# Fitting a nanobody to an MmcQ/YjbR family protein

Our target is an MmcQ/YjbR family DNA-binding protein from Bacteroidales. The site we are looking at is a patch of helices and an adjoining loop.

Target sequence: MNIEEVRDYCLSLPFATERSPFGPDTLAMEIGGRMFCLMTLDGQRDFYNLKVAPDYGVELCDRFSGIRPGYHMNKRHWVSVDFYGDVPDRLQEQLIFHSYCQTAMKLPKKIQTQLGLTELLDTLWKNDRNK

Starting binder, a 124-residue nanobody: EVQLVESGGGVVQPGRSLRLSCAASGFILRRNTMHWVRQAPGKGLEWIGNIWPGLLKNYNPSLKSLVTISRDDSTNTLYLQMNSLRAEDTAIYYCAKAPLYYSGSTNVKLFQYWGKGTLVTVSS

Here is the predicted structure of the unmutated complex.
Amino acid sequence: MNIEEVRDYCLSLPFATERSPFGPDTLAMEIGGRMFCLMTLDGQRDFYNLKVAPDYGVELCDRFSGIRPGYHMNKRHWVSVDFYGDVPDRLQEQLIFHSYCQTAMKLPKKIQTQLGLTELLDTLWKNDRNK
Amino acid sequence: EVQLVESGGGVVQPGRSLRLSCAASGFILRRNTMHWVRQAPGKGLEWIGNIWPGLLKNYNPSLKSLVTISRDDSTNTLYLQMNSLRAEDTAIYYCAKAPLYYSGSTNVKLFQYWGKGTLVTVSS
């Protein structure tokens, strides 16, 4: 996925917003004020950071040269995905969606309820954990 | 260019089921929140439900037991399954694409792209 495709996909997720909290060379995608995707757009090596489960993050880094431990992030919980790397578009969509869900589920329950997300996220967790 | 084309409407007897289709072009359906909306004769727009990227679904509580939304990513097609149809389900049925900045909203006034609709008539 290219830069605009990743940005547009992140914003298409319910109630997602964007900010540039670290200057014009980065773009943070947020849900409920929490970051789930941080895009680095400095023109040298463009990549984005996603939140992942620690064991899955290790597996991803082993399988794909375009996935590395999170740059300037907690490396147990974040990976960096290169734009134009070896990661298929369908998997990039799944990883972005997973990062969004992981982040949304850690929002205070009051905020999850205000956004209408509680039942929907609970359904997703049941399906993922039971499969 | 974004296009949405609904089909599968028609005349159906009360108690029967019907599946509507929405063929999408000009965008990748699975990457967008998609909605179903209906308008009964002489009534306002009524939100039926949506499907998120990643197959999460949300329904109008009054319709939840009667409808199912699904998506076929390979054909870029959205579906509405309706069961146990009643005369009050007579309406024009639309699919709609959510705007990027209000993708979680169910406020139909904010929806950016609409199909032309398909008519469902429930009568004896």
């Amino acid at each position: 996925m290219n830069i605009e495709e990743v940005r547009d996909y992140c914003l298409s997720l319910p109630f997602a917003t964007e900010r540039s909290p670290f200057g014009p060379d980065t773009l943070a995608m947020e849900i409920g004020g929490r970051m789930f995707c941080l895009m680095t757009l400095d023109g040298q090596r463009d990549f984005y950071n996603l939140k992942v489960a620690p064991d899955y993050g290790v597996e991803l880094c082993d399988r794909f040269s375009g996935i590395r431990p999170g740059y300037h992030m907690n490396k147990r919980h974040w990976v960096s995905v290169d734009f134009y790397g070896d990661v298929p578009d369908r998997l990039q969509e799944q990883l972005i969606f997973h990062s969004y869900c992981q982040t949304a589920m850690k929002l205070p329950k009051k905020i999850q309820t205000q956004l209408g997300l509680t039942e929907l996220l609970d359904t997703l967790w049941k399906n993922d954990r039971n499969k | 260019e974004v296009q949405l084309v609904e089909s599968g409407g028609g005349v159906v007897q009360p108690g029967r089921s019907l599946r509507l289709s929405c063929a999408a072009s000009g965008f990748i359906l699975r990457r967008n929140t998609m909605h179903w909306v209906r308008q009964a004769p002489g009534k306002g727009l009524e939100w039926i439900g949506n499907i998120w990227p990643g197959l999460l679904k949300n329904y109008n509580p009054s319709l939840k037991s009667l409808v199912t939304i699904s998506r076929d990513d390979s054909t870029n097609t959205l579906y509405l399954q309706m069961n146990s149809l009643r005369a009050e389900d007579t309406a024009i049925y639309y699919c709609a694409k959510a705007p990027l900045y209000y993708s979680g909203s169910t406020n139909v006034k904010l929806f950016q792209y609409w199909g032309k609709g398909t008519l469902v008539t429930v009568s004896s």

Numbering runs sequentially along each chain, without an antibody scheme. Every structure and binding effect here is computed, and none has been tested at the bench.

At the outset, the binder's CDR1 uses R30 and R31 to pair with acidic target residues. CDR2 lies against a hydrophobic surface that includes target Y9, P14 and F97, while CDR3 meets the end of a helix around target L11 and S12. Each mutant is built on the best design so far, which we call the template, and judged against it.

## 1. Y to G at position 101

With this change, predicted binding improves. The CDR3 tyrosine's hydrogen bonds to target R7 and E18 disappear, as do those from binder S103, but glycine bonds backbone to backbone with target L11. The loop may settle more comfortably without the ring. This mutant becomes the template.

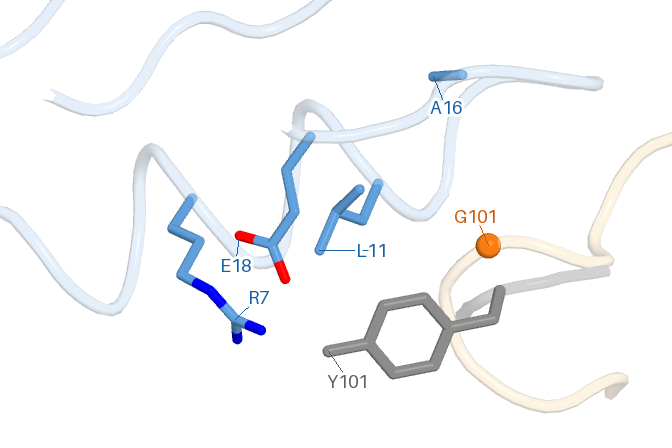
Y to G at position 101, with the old side chain gray, the new residue orange, and target R7, L11, A16 and E18 blue. Dashes in these pictures mark polar contacts in a single prediction; the description keeps to bonds found in a majority of the models.

## 2. P to Q at position 53, G to Y at position 101

This mutant's predicted affinity falls sharply. In the template, P53 rests on target Y9 and L13, and G101 bonds to target L11. The mutant cannot be placed reliably on the target, so we have no new contacts to explain the loss.

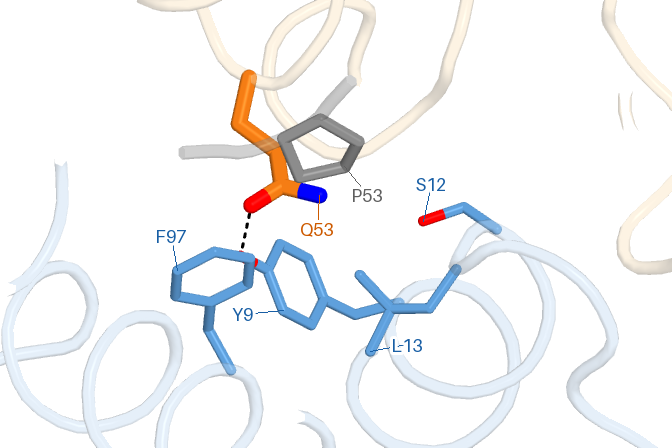
P to Q at position 53, with target Y9, S12, L13 and F97.

## 3. L to P at position 100

Incorporating proline is expected to boost affinity greatly. It keeps leucine's contacts with target D8 and L11 and lets go of S12, while binder S103 regains a hydrogen bond to the target's L11 backbone. A compact, nonpolar residue seems to suit this helix surface. We carry P100 forward.

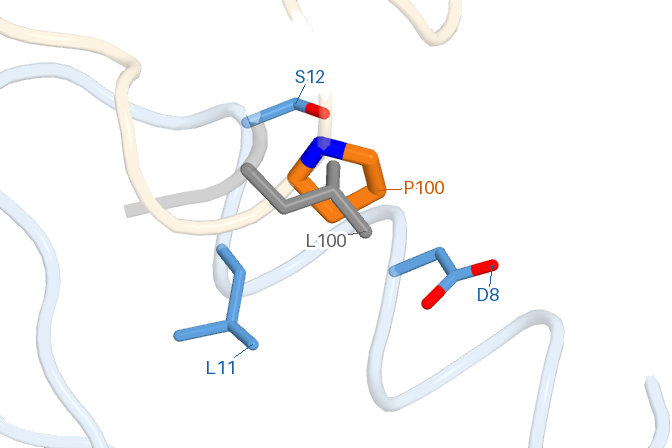
L to P at position 100, beside target D8, L11 and S12.

## 4. L to I at position 56, S to D at position 103

The modelled outcome for target engagement is a large loss. Isoleucine keeps most of leucine's packing but misses target P14. Aspartate lies against target F15 without serine's hydrogen bonds to the backbone of L11, L13 and F15. Either change, or both, could be responsible.

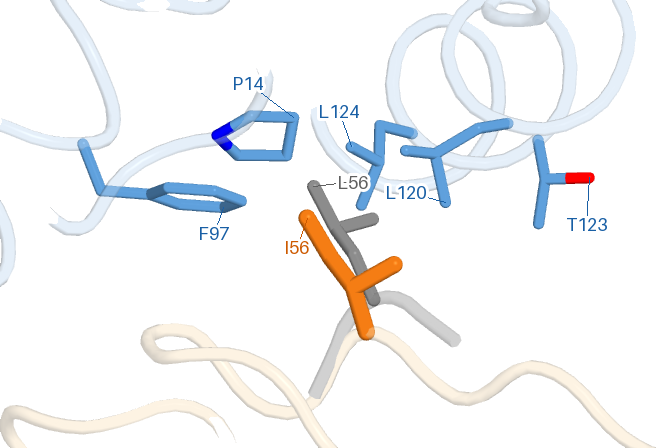
L to I at position 56, among target P14, F97, L120, T123 and L124.

## 5. T to H at position 33

For histidine here, the computed verdict is strongly destabilizing for binding. Threonine hydrogen-bonds to the backbone of target S12, whereas the mutant has no dependable bound arrangement. Perhaps the ring is too bulky for this spot.

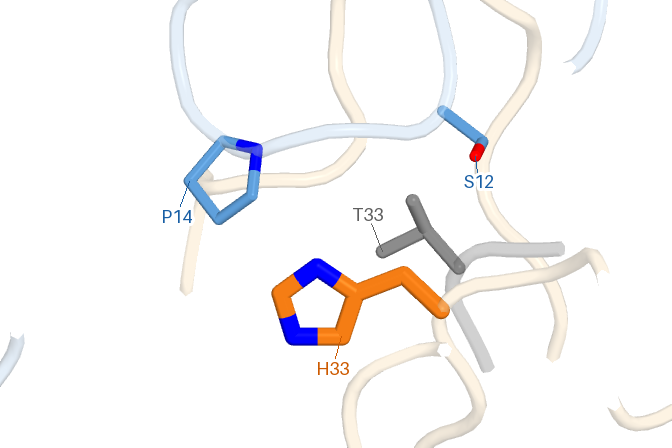
T to H at position 33, near target S12 and P14.

## 6. R to Q at position 30, G to E at position 54

In the modelled complex, this pair is strongly affinity-reducing. The template's R30 forms a salt bridge with target E93, and its G54 grazes target F97. Removing a charge pair or crowding a hydrophobic surface could each hurt, but the mutant's placement is too uncertain to tell.

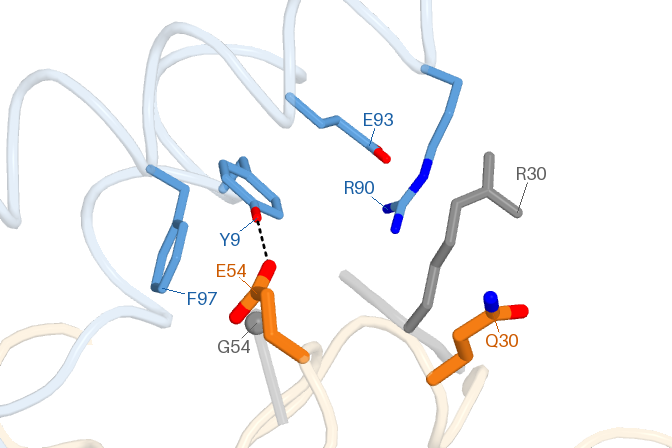
R to Q at position 30 and G to E at position 54, with target Y9, R90, E93 and F97.

## 7. P to S at position 100

With serine, predicted binding suffers badly. Like proline, it contacts target D8 and L11, but neighboring binder G101 loses its backbone hydrogen bond. A polar residue here may seat the loop less well.

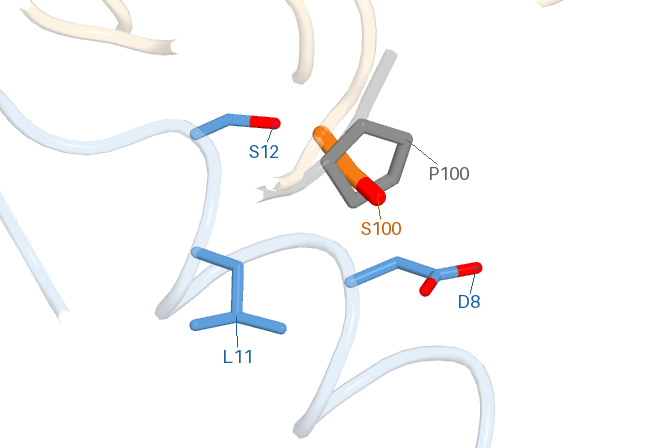
P to S at position 100, beside target D8, L11 and S12.

## 8. G to M at position 101

The methionine mutant's computed affinity drops steeply. The backbone bond to target L11 goes, and methionine finds no lasting contact in return. Contacts also shift in CDR1 and CDR2, suggesting a disturbance beyond this one loop.

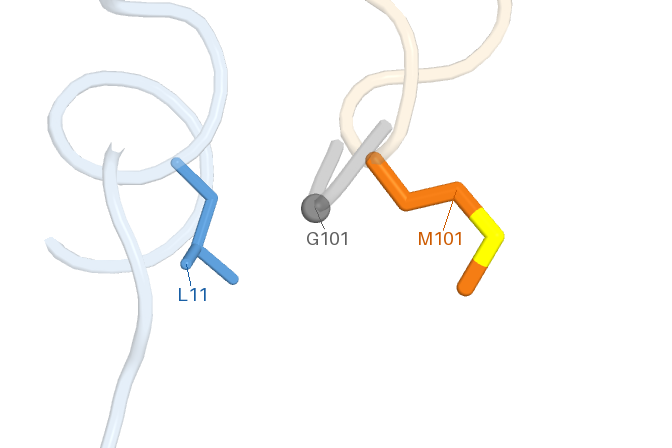
G to M at position 101, next to target L11.

## 9. Y to E at position 102

Introducing glutamate is predicted to reduce affinity greatly. Tyrosine only brushes target L11, and glutamate holds on to nothing. The contacts do not explain so large an effect.

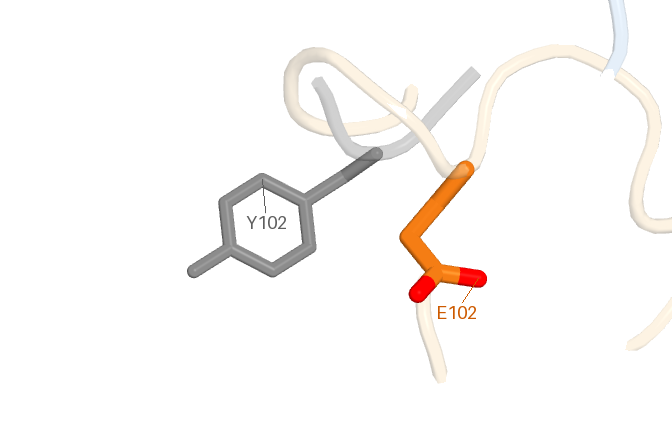
Y to E at position 102, with no target residue close enough to draw.

## 10. L to D at position 55

The predicted outcome for engagement is an improvement. Leucine has no consistent partner, while aspartate lightly touches target T123 and N127, and binder G54 gains a backbone hydrogen bond to that N127. A polar residue plausibly suits this polar edge, even though binder K64 loses its salt bridge with target E119. D55 joins the template.

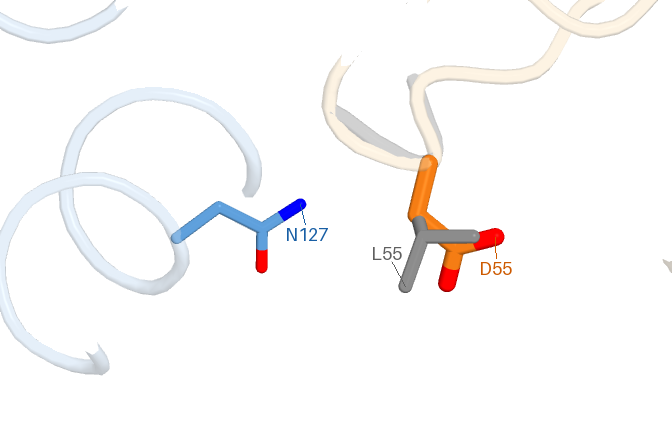
L to D at position 55, near target N127.

## 11. L to F at position 56

Phenylalanine earns a computed verdict of destabilizing for binding. It keeps leucine's contacts with target P14, F97 and L124 and trades T123 for L120, but the bond from binder G54 to target N127 is lost. The larger ring may nudge CDR2 out of place.

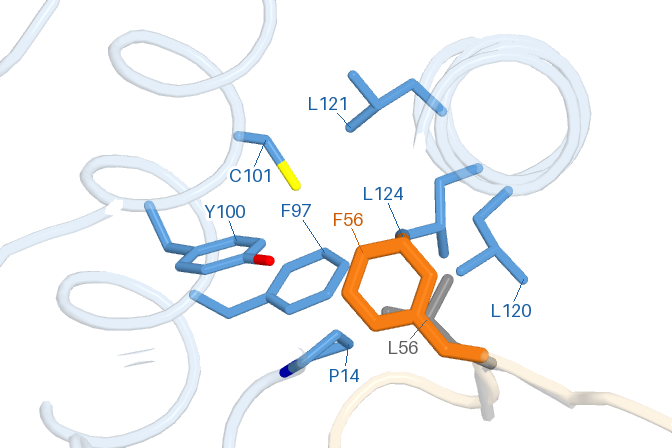
L to F at position 56, among target residues including P14, F97, L120 and L124.

## 12. K to I at position 57

For the modelled complex, this change is roughly affinity-neutral. Both side chains merely skim target L120, so little seems to depend on the choice. The template keeps K57.

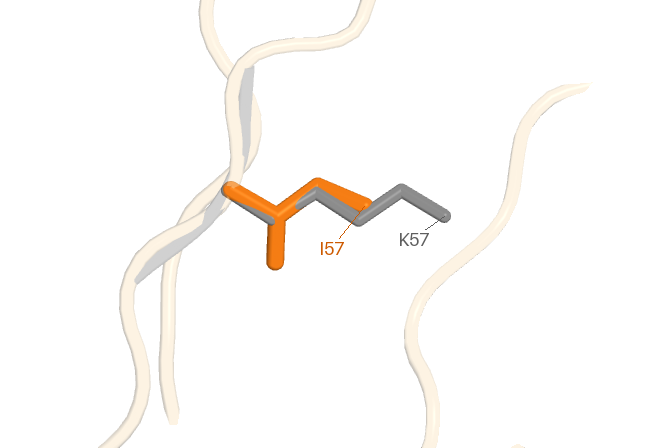
K to I at position 57, with no target residue near enough to show.

## 13. T to N at position 33, N to R at position 58

With these two changes, predicted binding improves. N33 gives up threonine's hydrogen bond for a light touch on target S12. R58 just reaches target F15, where asparagine had no regular contact, and binder W52 gains packing against target L13. These small shifts do not clearly explain the gain, and we cannot credit either change alone. Both enter the template.

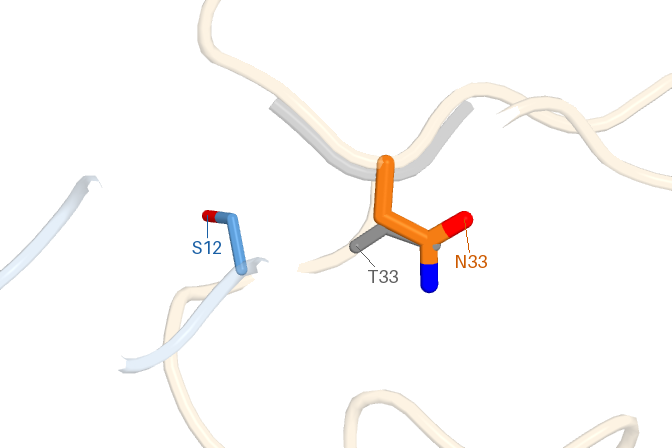
T to N at position 33, beside target S12.

## 14. S to G at position 103

This mutant's predicted affinity is about maintained. Serine contacts target S12 and hydrogen-bonds to the backbone of L13 and F15, while glycine only grazes F15. Those bonds apparently bring little net benefit. The template retains S103.

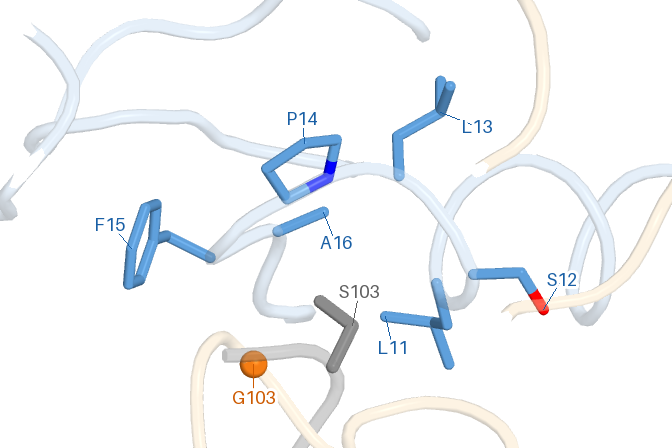
S to G at position 103, along target L11 through A16.

## 15. P to A at position 100

Incorporating alanine is expected to leave affinity much the same. Both residues sit against target D8, which suggests that being compact and nonpolar matters more than having proline's ring. We stay with P100.

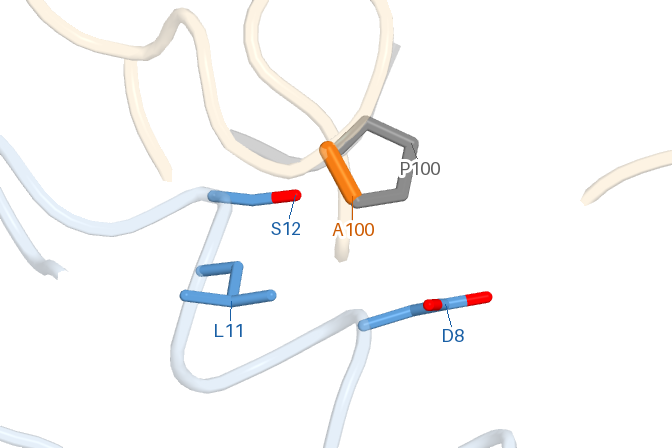
P to A at position 100, beside target D8, L11 and S12.

## 16. P to L at position 53

The computed outcome for engagement is a heavy loss. Leucine meets the same target residues as proline, Y9, S12 and L13, although binder W52 slips off target L13. That slip also occurs in the previous mutant, so the contacts explain little. Proline may help shape CDR2.

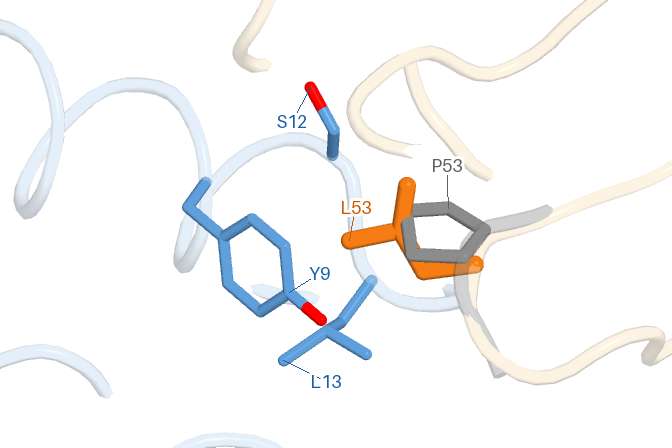
P to L at position 53, against target Y9, S12 and L13.

## 17. P to E at position 100

The predicted verdict on glutamate is destabilizing for binding. It keeps the contact with target D8 and adds L11, but brings its negative charge close to that of D8, and binder G101 loses its backbone bond. Repulsion is a likely contributor.

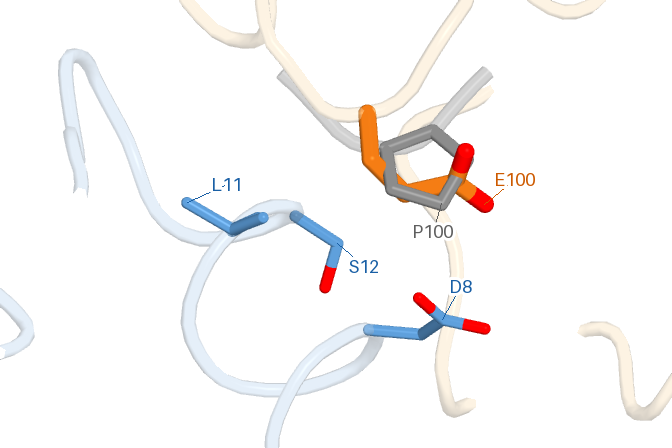
P to E at position 100, beside target D8, L11 and S12.

## 18. G to R at position 101

In the modelled complex, arginine is about affinity-neutral. Glycine's backbone bond to target L11 gives way to a glancing contact, so neither that bond nor a tiny residue appears essential in this template. The contacts leave unclear why arginine fares better than methionine does in an earlier one. G101 stays.

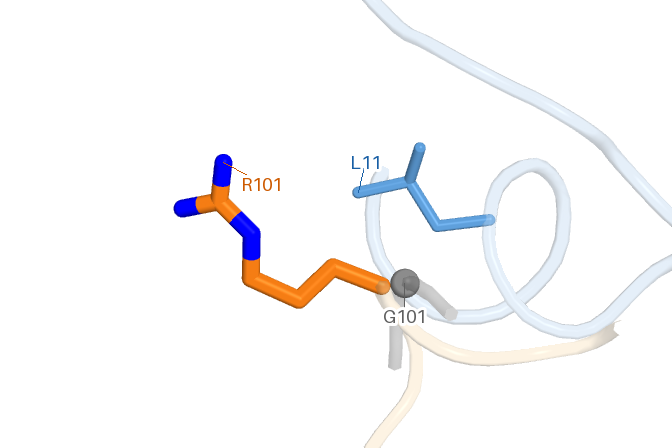
G to R at position 101, next to target L11.

## What this target wants from a binder

The best design overall is mutant 13, carrying N33, D55, R58, P100 and G101. It is predicted to bind far better than the start, and its interface is modelled with confidence.

Final sequence: EVQLVESGGGVVQPGRSLRLSCAASGFILRRNNMHWVRQAPGKGLEWIGNIWPGDLKRYNPSLKSLVTISRDDSTNTLYLQMNSLRAEDTAIYYCAKAPPGYSGSTNVKLFQYWGKGTLVTVSS

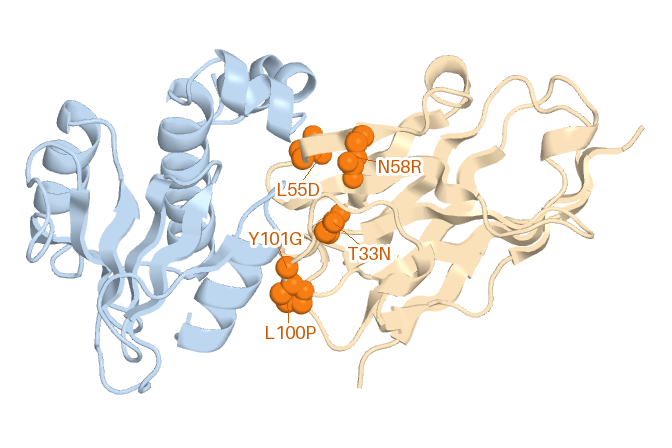
The whole final complex, with the target pale blue, the binder pale orange, and side chains that differ from the start as orange spheres.

The predictions favor an interface shared among all three binder loops. In CDR1, R30 pairs with target E93, and R31 with target E5, D89 and E93, though neither arginine is tested alone. In CDR2, W52, P53 and L56 cover the hydrophobic surface, with proline preferred at 53 and leucine at 56. Aspartate at 55 suits the polar edge, where binder G54 bonds to target N127. Binder N33 and R58 are favored as a pair.

In CDR3, the predictions favor proline or alanine at 100, glycine or arginine at 101, and tyrosine over glutamate at 102, while 103 accepts serine or glycine. They argue against leucine, serine or glutamate at 100, tyrosine or methionine at 101, histidine at 33, and bulkier hydrophobic residues at 53 and 56. On this surface, modelled binding seems to reward close fit more than added bulk.